# Mutating a nanobody against a Salmonella AMP-binding protein

The target was an AMP-binding protein from Salmonella enterica, possibly a single domain of it: MKINNIVDFPAAMTLVSLFEEQVRKTPDEVALVSDEMTLTLQELNTLANRLSEPLREHGVTAGSVVGLCMQRSAMAIATLLSILKSGAAYLPISTEAPAERRAFMLRDSQAILVVADDAQLVHFATTDVMVLSGKALAAAAQTAVDTRPSSCDVFRCGVGSLYLWIDRATKRRAR

The starting nanobody, numbered sequentially along its chain, was: QVQLQESGGGLVQPGGSLRLSCAASGTPISNLFLGWYRQAPGKERELVASIFFSGNTNYAESVEGRFTISRDNVKNTLYLQMNSLKPEDTAMYYCRDQLLGSWGQGTQVTVSS

This is the structural model for those sequences.
Amino acid sequence: MKINNIVDFPAAMTLVSLFEEQVRKTPDEVALVSDEMTLTLQELNTLANRLSEPLREHGVTAGSVVGLCMQRSAMAIATLLSILKSGAAYLPISTEAPAERRAFMLRDSQAILVVADDAQLVHFATTDVMVLSGKALAAAAQTAVDTRPSSCDVFRCGVGSLYLWIDRATKRRAR
Amino acid sequence: QVQLQESGGGLVQPGGSLRLSCAASGTPISNLFLGWYRQAPGKERELVASIFFSGNTNYAESVEGRFTISRDNVKNTLYLQMNSLKPEDTAMYYCRDQLLGSWGQGTQVTVSS
């Protein structure tokens, strides 16, 4: 039996690679506009790279699953990219999801960490999964030493591990 | 743990100039992505200008060409140079850490004869 949403698993792996290639081609092009900020492709890439360092310090590696429970925002996009750049898969958790659904998603995915808005932290207090506020992640990225390059071969190897995780997931029947 | 403190507001005539300061502490300013916002009475806060880690700047259309955002890494201070001020620039001005979302206390700018 084959569960088939083929677009899903190749698209996730090519998204990071396509993003990084576009950054190289047009670094000064505007990537993101919100009420809070406007970022070029290079700036979004730099921000996502900075955010990936504290993720790795919290144990995120190739093959990890990281939950993302944030309202739509520039920071949510940057955090999503940082998870992918760390070699992990992301698990989107709706800020309005019922507790039973959250618990199922965390168990099924074996997520090791959730990054969440401050308002959402209470929803994870009774789980076994480590939760990190998006603001705590940002603060750690600001206090990191400015020696980390904006692009790194390690991140490209991590994308390959995400590819393998997606491939396994797509061979299961979708509900 | 970044703390931000604005200063330099005041009363100024139309066409005049004013420089706002935002002293940052706790982290070198070159590690911060910062913005200036303003809020007129009865209006929402709006982004006026921002400066990225790289030093790259962005401006609201309403202030472009009149306002200049800059920073001094030695003094660890963000600036907003405001020239050709208009009555509609009257507002409380705030600096903000764009990643943490933390705000300073604000400094009042009033453009009036």
């Amino acid at each position: 039996m084959k569960i088939n949403n083929i677009v899903d698993f190749p698209a996730a792996m090519t998204l990071v690679s396509l993003f990084e290639e576009q950054v190289r081609k047009t670094p000064d092009e505007v990537a993101l506009v919100s009420d809070e900020m406007t970022l070029t492709l290079q700036e979004l890439n730099t921000l996502a790279n900075r955010l990936s360092e504290p993720l790795r310090e919290h144990g995120v590696t190739a093959g990890s699953v990281v939950g993302l429970c944030m309202q739509r925002s520039a920071m949510a996009i940057a955090t999503l990219l940082s998870i992918l750049k760390s070699g992990a898969a992301y698990l989107p958790i709706s800020t309005e999801a019922p507790a039973e659904r959250r618990a199922f998603m965390l168990r099924d995915s074996q997520a090791i960490l959730v990054v969440a808005d401050d308002a959402q932290l209470v929803h994870f207090a009774t789980t076994d999964v480590m939760v990190l506020s998006g603001k705590a992640l940002a603060a750690a990225a600001q206090t990191a030493v400015d020696t980390r390059p904006s692009s790194c071969d390690v991140f490209r190897c991590g994308v390959g591990s995400l590819y393998l995780w997606i491939d396994r997931a797509t061979k299961r029947r979708a509900r | 743990q970044v703390q931000l403190q604005e200063s330099g507001g005041g009363l100024v005539q139309p066409g005049g100039s004013l420089r706002l300061s935002c002293a940052a502490s706790g982290t070198p300013i070159s590690n911060l992505f910062l913005g200036w916002y303003r809020q007129a009475p009865g209006k929402e806060r709006e982004l006026v200008a921002s400066i990225f880690f790289s030093g790259n700047t962005n401006y609201a259309e309403s202030v472009e060409g009149r306002f200049t955002i800059s920073r001094d890494n030695v003094k660890n201070t963000l600036y907003l140079q405001m020239n050709s001020l208009k009555p509609e620039d009257t507002a409380m001005y705030y600096c903000r850490d764009q990643l943490l979302g933390s705000w300073g206390q604000g400094t009042q700018v009033t453009v009036s004869s």

All structures were computed, and effects on binding were inferred from those models rather than measured.

## Mutant 1: p.Leu99Phe

Due to p.Leu99Phe, the predicted interaction was severely undermined. In the starting design, Leu99 in the binder's CDR3 loop lay against a hydrophobic patch formed by target Leu47, Met75 and Ala138. Phenylalanine is also hydrophobic, though larger and flatter. The mutant could not be placed reliably on the target, so no new contacts explained the loss. The starting design remained the running best.

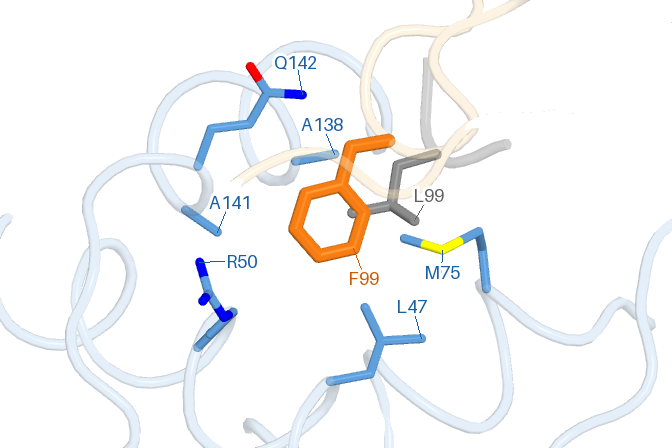
The p.Leu99Phe site, with the old side chain gray, the new one orange and target residues, including Leu47, Met75 and Ala138, blue. The close-ups each come from a single predicted structure, whose polar contacts are dashed; the discussion ignores those that don't recur across predictions.

## Mutant 2: p.Phe53Asp

The p.Phe53Asp mutation sharply lowered this binder's predicted affinity. Phe53 in CDR2 had rested against target Arg50. Aspartate could in principle pair with that arginine, but no convincing complex emerged. The broad surface of the ring probably offered something that a short, charged side chain could not.

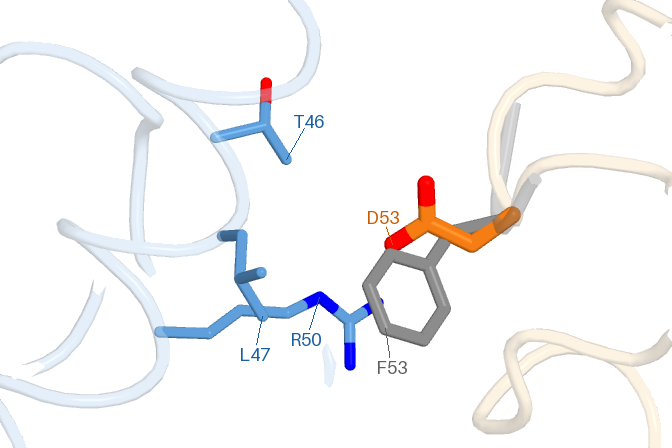
The p.Phe53Asp mutant laid onto the earlier pose, beside target Thr46, Leu47 and Arg50.

## Mutant 3: p.Ser30Ala + p.Leu99Trp

In the p.Ser30Ala + p.Leu99Trp mutant, the binder's modelled hold on the target was far weaker. Ser30 in CDR1 had made no consistent contact, whereas Leu99 had occupied the hydrophobic patch. The bulky tryptophan was therefore the likelier cause, but the mutant's placement was uncertain and neither mutation was tested alone.

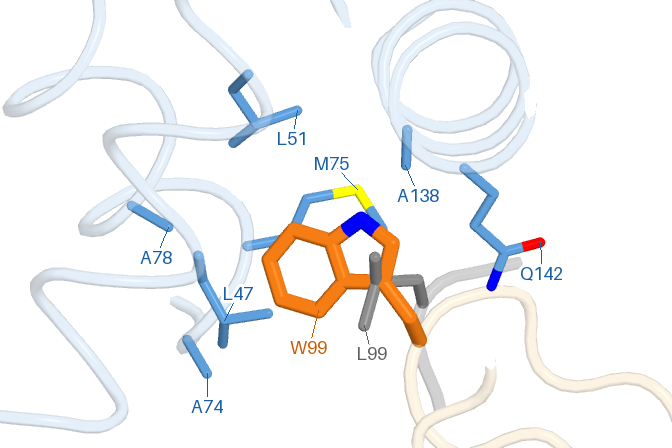
The p.Leu99Trp site among target residues including Leu47, Leu51, Met75 and Ala138.

## Mutant 4: p.Leu32Asp + p.Leu99Ala

The pair p.Leu32Asp + p.Leu99Ala seemed to hurt predicted binding badly. Leu32 in CDR1 had leaned on target Gln142, and aspartate replaced that nonpolar surface with a charge. Alanine at binder position 99 left little side chain to reach the hydrophobic patch. Either change could explain why the models found no dependable binding mode.

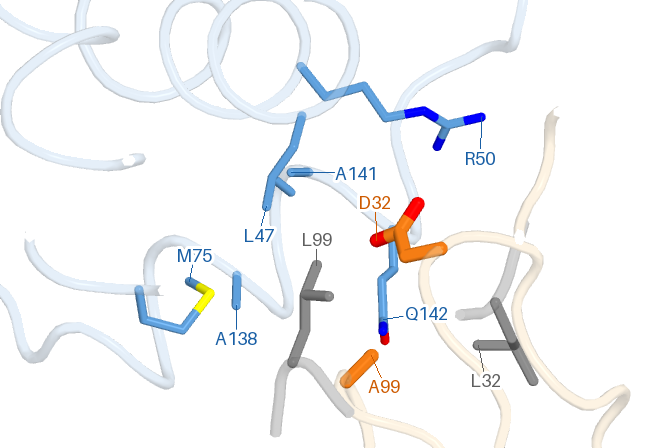
The p.Leu32Asp + p.Leu99Ala mutant laid onto the earlier pose, near target Leu47, Met75, Ala138 and Gln142.

## Mutant 5: p.Gly101Glu

The computed verdict on p.Gly101Glu was that it stabilized binding. Gly101 in CDR3 had no lasting contact with the target. Glutamate reached target Lys135, lying against it and forming a salt bridge. That gain apparently outweighed two costs: the new negative charge sat near target Glu36, and binder Asp97 lost its hydrogen bond to target Gln142. This mutant became the running best.

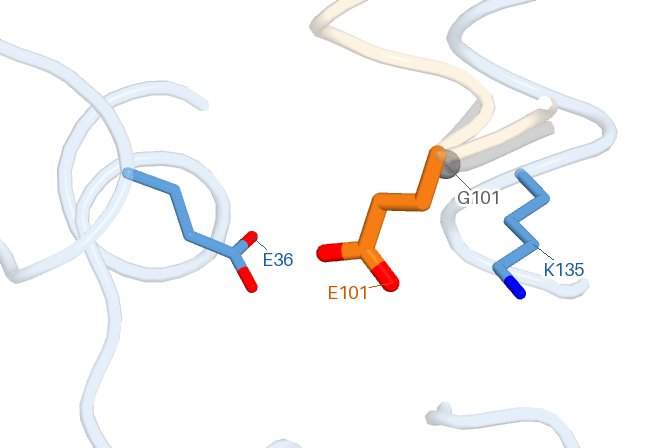
The p.Gly101Glu site with target Glu36 and Lys135.

## Mutant 6: p.Asn58Val

Under p.Asn58Val, predicted binding was far worse than for the new running best. Asn58 in CDR2 had only grazed target Thr38, yet the mutant had no trustworthy position on the target. So faint a contact did not explain so large a loss, although valine's branched, nonpolar side chain may have suited these polar surroundings poorly.

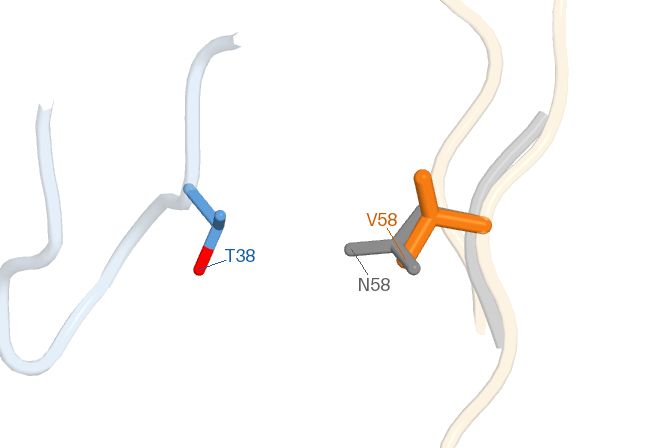
The p.Asn58Val mutant laid onto the earlier pose, beside target Thr38.

## Mutant 7: p.Asn58His + p.Gln98Asn

Due to p.Asn58His + p.Gln98Asn, the modelled interaction was reinforced. His58 settled against target Thr38 and Glu43 and formed a hydrogen bond to Glu43; histidine offers more surface than asparagine while remaining polar. In CDR3, shortening Gln98 to asparagine removed a hydrogen bond to the backbone of target Glu36, leaving only light contact with Glu36 and Met37. Target Lys135 also lost its packing with binder Leu100 and its salt bridge with binder Glu101.

The contacts pointed toward His58, but no mutant isolated its effect. Both mutations joined p.Gly101Glu in the running best.

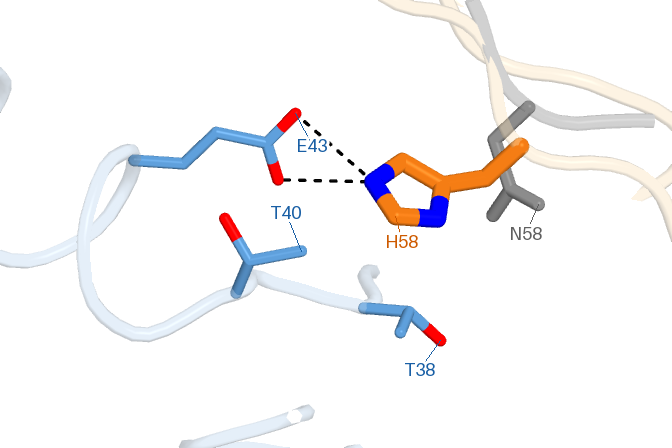
The p.Asn58His site with target Thr38, Thr40 and Glu43.

## Mutant 8: p.Leu99His

Introducing p.Leu99His greatly lowered the binder's expected affinity. Leu99 had still been nestled against target Leu47, Met75 and Ala138, and the histidine mutant yielded no reliable complex. Plausibly, the ring's polar nitrogens lacked hydrogen-bonding partners among those nonpolar side chains.

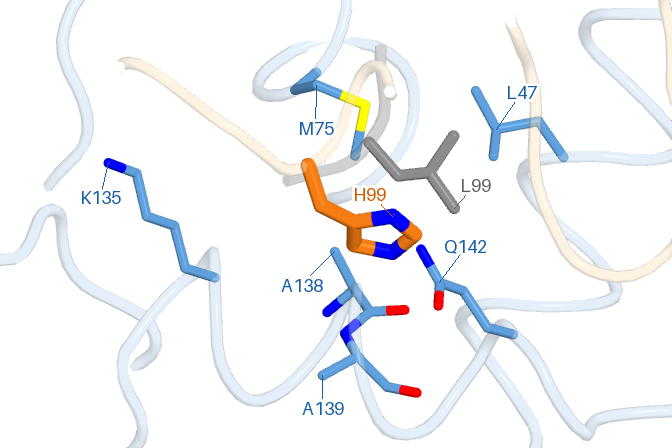
The p.Leu99His mutant laid onto the earlier pose, near target Leu47, Met75 and Ala138.

## Mutant 9: p.Leu100Tyr

In the p.Leu100Tyr mutant, the binder's predicted hold was weaker. Leu100 in CDR3 had covered target Ala138, Ala139 and Gln142. Tyrosine kept Ala139 and reached Lys135, but gave up Ala138 and Gln142. Elsewhere, binder Asn31 lost its hydrogen bond to the backbone of target Gln142, and binder Phe53 lost contact with target Leu47. The longer side chain may have fitted this helix less snugly and shifted the other loops.

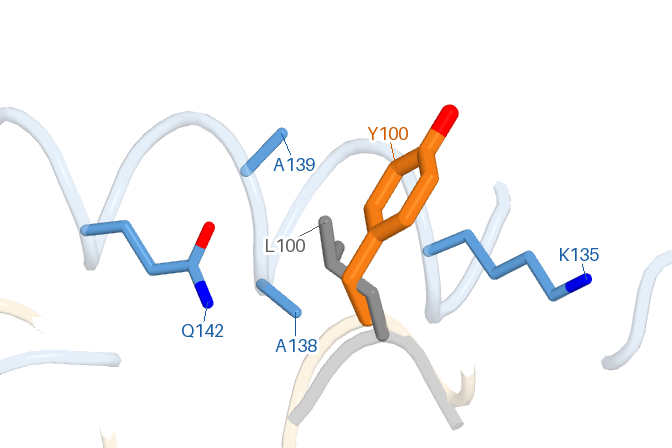
The p.Leu100Tyr site with target Lys135, Ala138, Ala139 and Gln142.

## Mutant 10: p.Asn31Met + p.Phe33Met

Together, p.Asn31Met + p.Phe33Met appeared to do major harm to computed binding. Both positions lay in CDR1. Met31 touched target Gln142 and Thr143 but could not donate asparagine's hydrogen bond to the Gln142 backbone. Met33 kept the phenylalanine's contact with target Met37 and exchanged Leu39 for Leu47. Binder Leu99, meanwhile, lost target Leu47 and gained Gln142. The missing hydrogen bond and the swap of a rigid ring for a flexible chain were both plausible causes, and could not be separated.

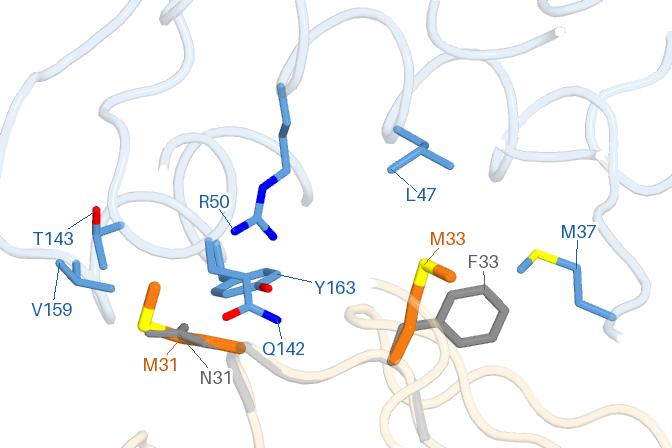
The p.Asn31Met + p.Phe33Met sites, with the old binder laid onto the new pose, near target Met37, Leu47, Gln142 and Thr143.

## Mutant 11: p.Arg96Lys

For p.Arg96Lys, the prediction was a less stable complex. Arg96 in CDR3 had lain against target Glu36, which lysine only brushed. Because the positive charge was preserved, arginine's longer reach and flat guanidinium group probably made the difference.

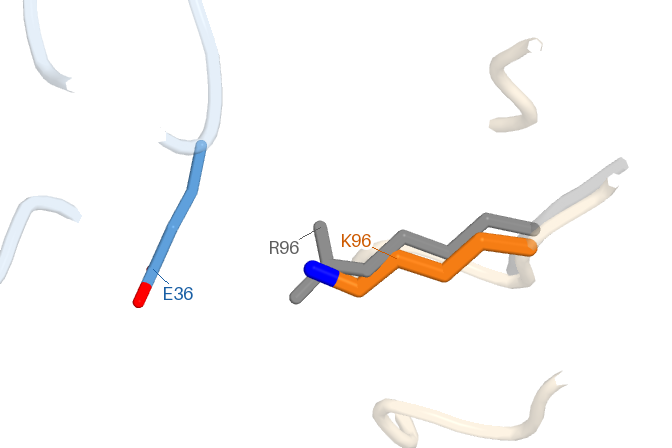
The p.Arg96Lys site with target Glu36.

## Mutant 12: p.Phe53Met

Under p.Phe53Met, modelled binding was much worse. In the running best, Phe53 lay across target Leu47 and Arg50; with methionine, the binder's position became uncertain. Since both a charged and a flexible hydrophobic replacement had now fared badly, the aromatic ring itself seemed important.

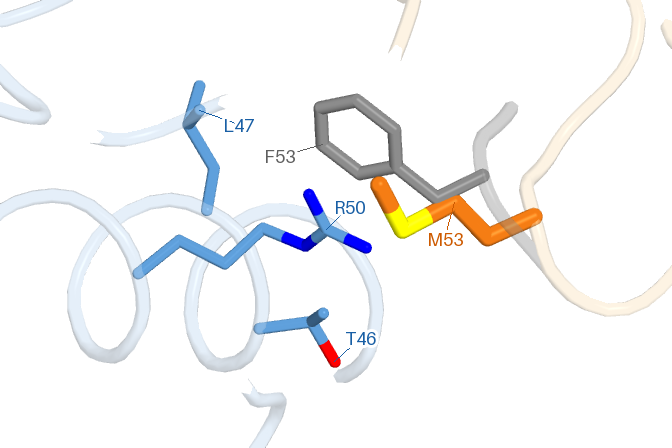
The p.Phe53Met mutant laid onto the earlier pose, beside target Thr46, Leu47 and Arg50.

## Mutant 13: p.Asp97Thr

Due to p.Asp97Thr, the computed interaction was heavily undermined. By this stage Asp97 made only glancing contact with target Gln142, yet threonine left no credible binding mode. The contacts did not explain this, although aspartate may have helped to shape CDR3.

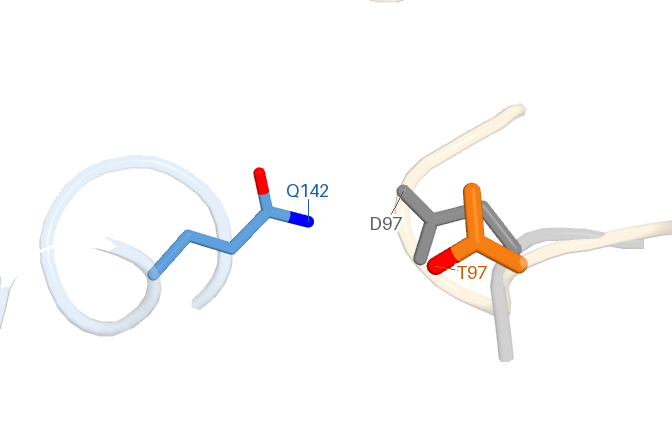
The p.Asp97Thr mutant laid onto the earlier pose, beside target Gln142.

## Mutant 14: p.Leu99Phe

Applied to the current running best, p.Leu99Phe raised predicted affinity. Phe99 kept leucine's contacts with target Leu47, Met75 and Ala138 and extended to Leu51 and Ala141, covering more of the hydrophobic patch. In CDR1, Thr27 and Asn31 gained hydrogen bonds to target Asp146, and Phe33 reached target Leu47. In exchange, Asn31 lost its packing against target Gln142 and its hydrogen bond to that residue's backbone, and binder Arg96 no longer rested on target Glu36.

The same mutation had fared very badly in the starting design. The intervening changes at binder positions 58, 98 and 101 may have seated the nanobody in a way that accommodated the ring. This mutant became the running best.

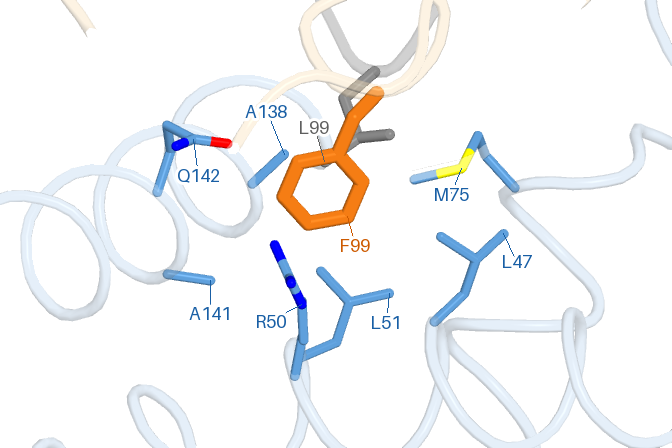
The p.Leu99Phe site among target residues including Leu47, Leu51, Met75, Ala138 and Ala141.

## Mutant 15: p.Asn98His

In the p.Asn98His mutant, the binder's expected hold was far weaker. Asn98 had come to rest against target Met37, and histidine gave no well-defined complex. Both glutamine and asparagine had been accommodated here in their respective designs, so a rigid ring may have fitted less well than an amide. The mutation was not carried forward.

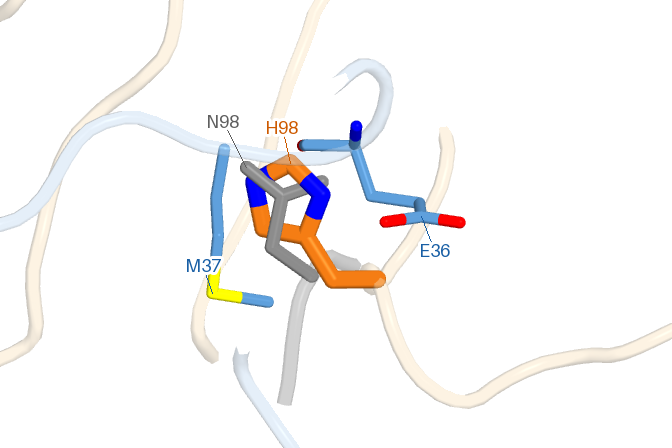
The p.Asn98His site with target Glu36 and Met37.

## The final design

The best design overall carried p.Asn58His + p.Gln98Asn + p.Leu99Phe + p.Gly101Glu. Its interface was modelled with confidence, and its predicted binding was far better than that of the start.

Its sequence was: QVQLQESGGGLVQPGGSLRLSCAASGTPISNLFLGWYRQAPGKERELVASIFFSGNTHYAESVEGRFTISRDNVKNTLYLQMNSLKPEDTAMYYCRDNFLESWGQGTQVTVSS

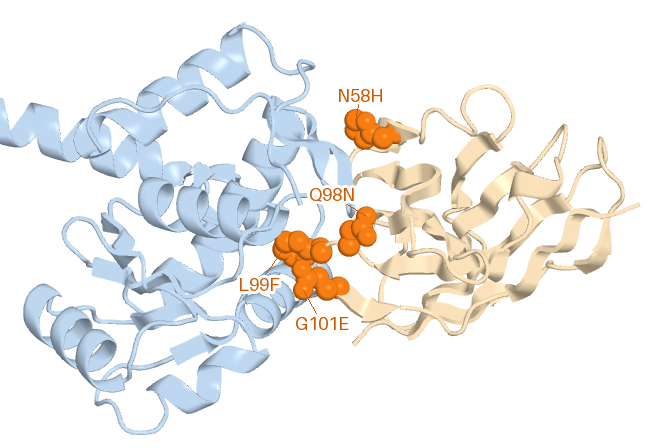
The whole final complex, with the target pale blue, the binder pale orange and the side chains that differ from the start as orange spheres.

## What this target wants from a binder

The predictions favored a hydrophobic center. Binder Phe99 covered the patch around target Leu47, Leu51 and Met75, although it improved on leucine only once the other retained mutations were present. Binder Phe33, Phe52 and Phe53 also converged on target Leu47, with Phe53 extending over Arg50, while binder Leu100 suited the helix bearing target Ala138, Ala139 and Gln142.

Around that center, the models favored polar partners: binder Asn56 and His58 for target Glu43, binder Thr27 and Asn31 for target Asp146, and framework Tyr37 of the binder for the backbone of target Glu36. Glutamate was preferred to glycine at binder position 101, beside target Lys135, though its salt bridge did not persist.

On the binder, the predictions disfavored removing the ring at 53, or placing valine at 58, histidine at 98 or 99, or tyrosine at 100. They also favored keeping Arg96 and Asp97, even though neither made a firm target contact in the final model.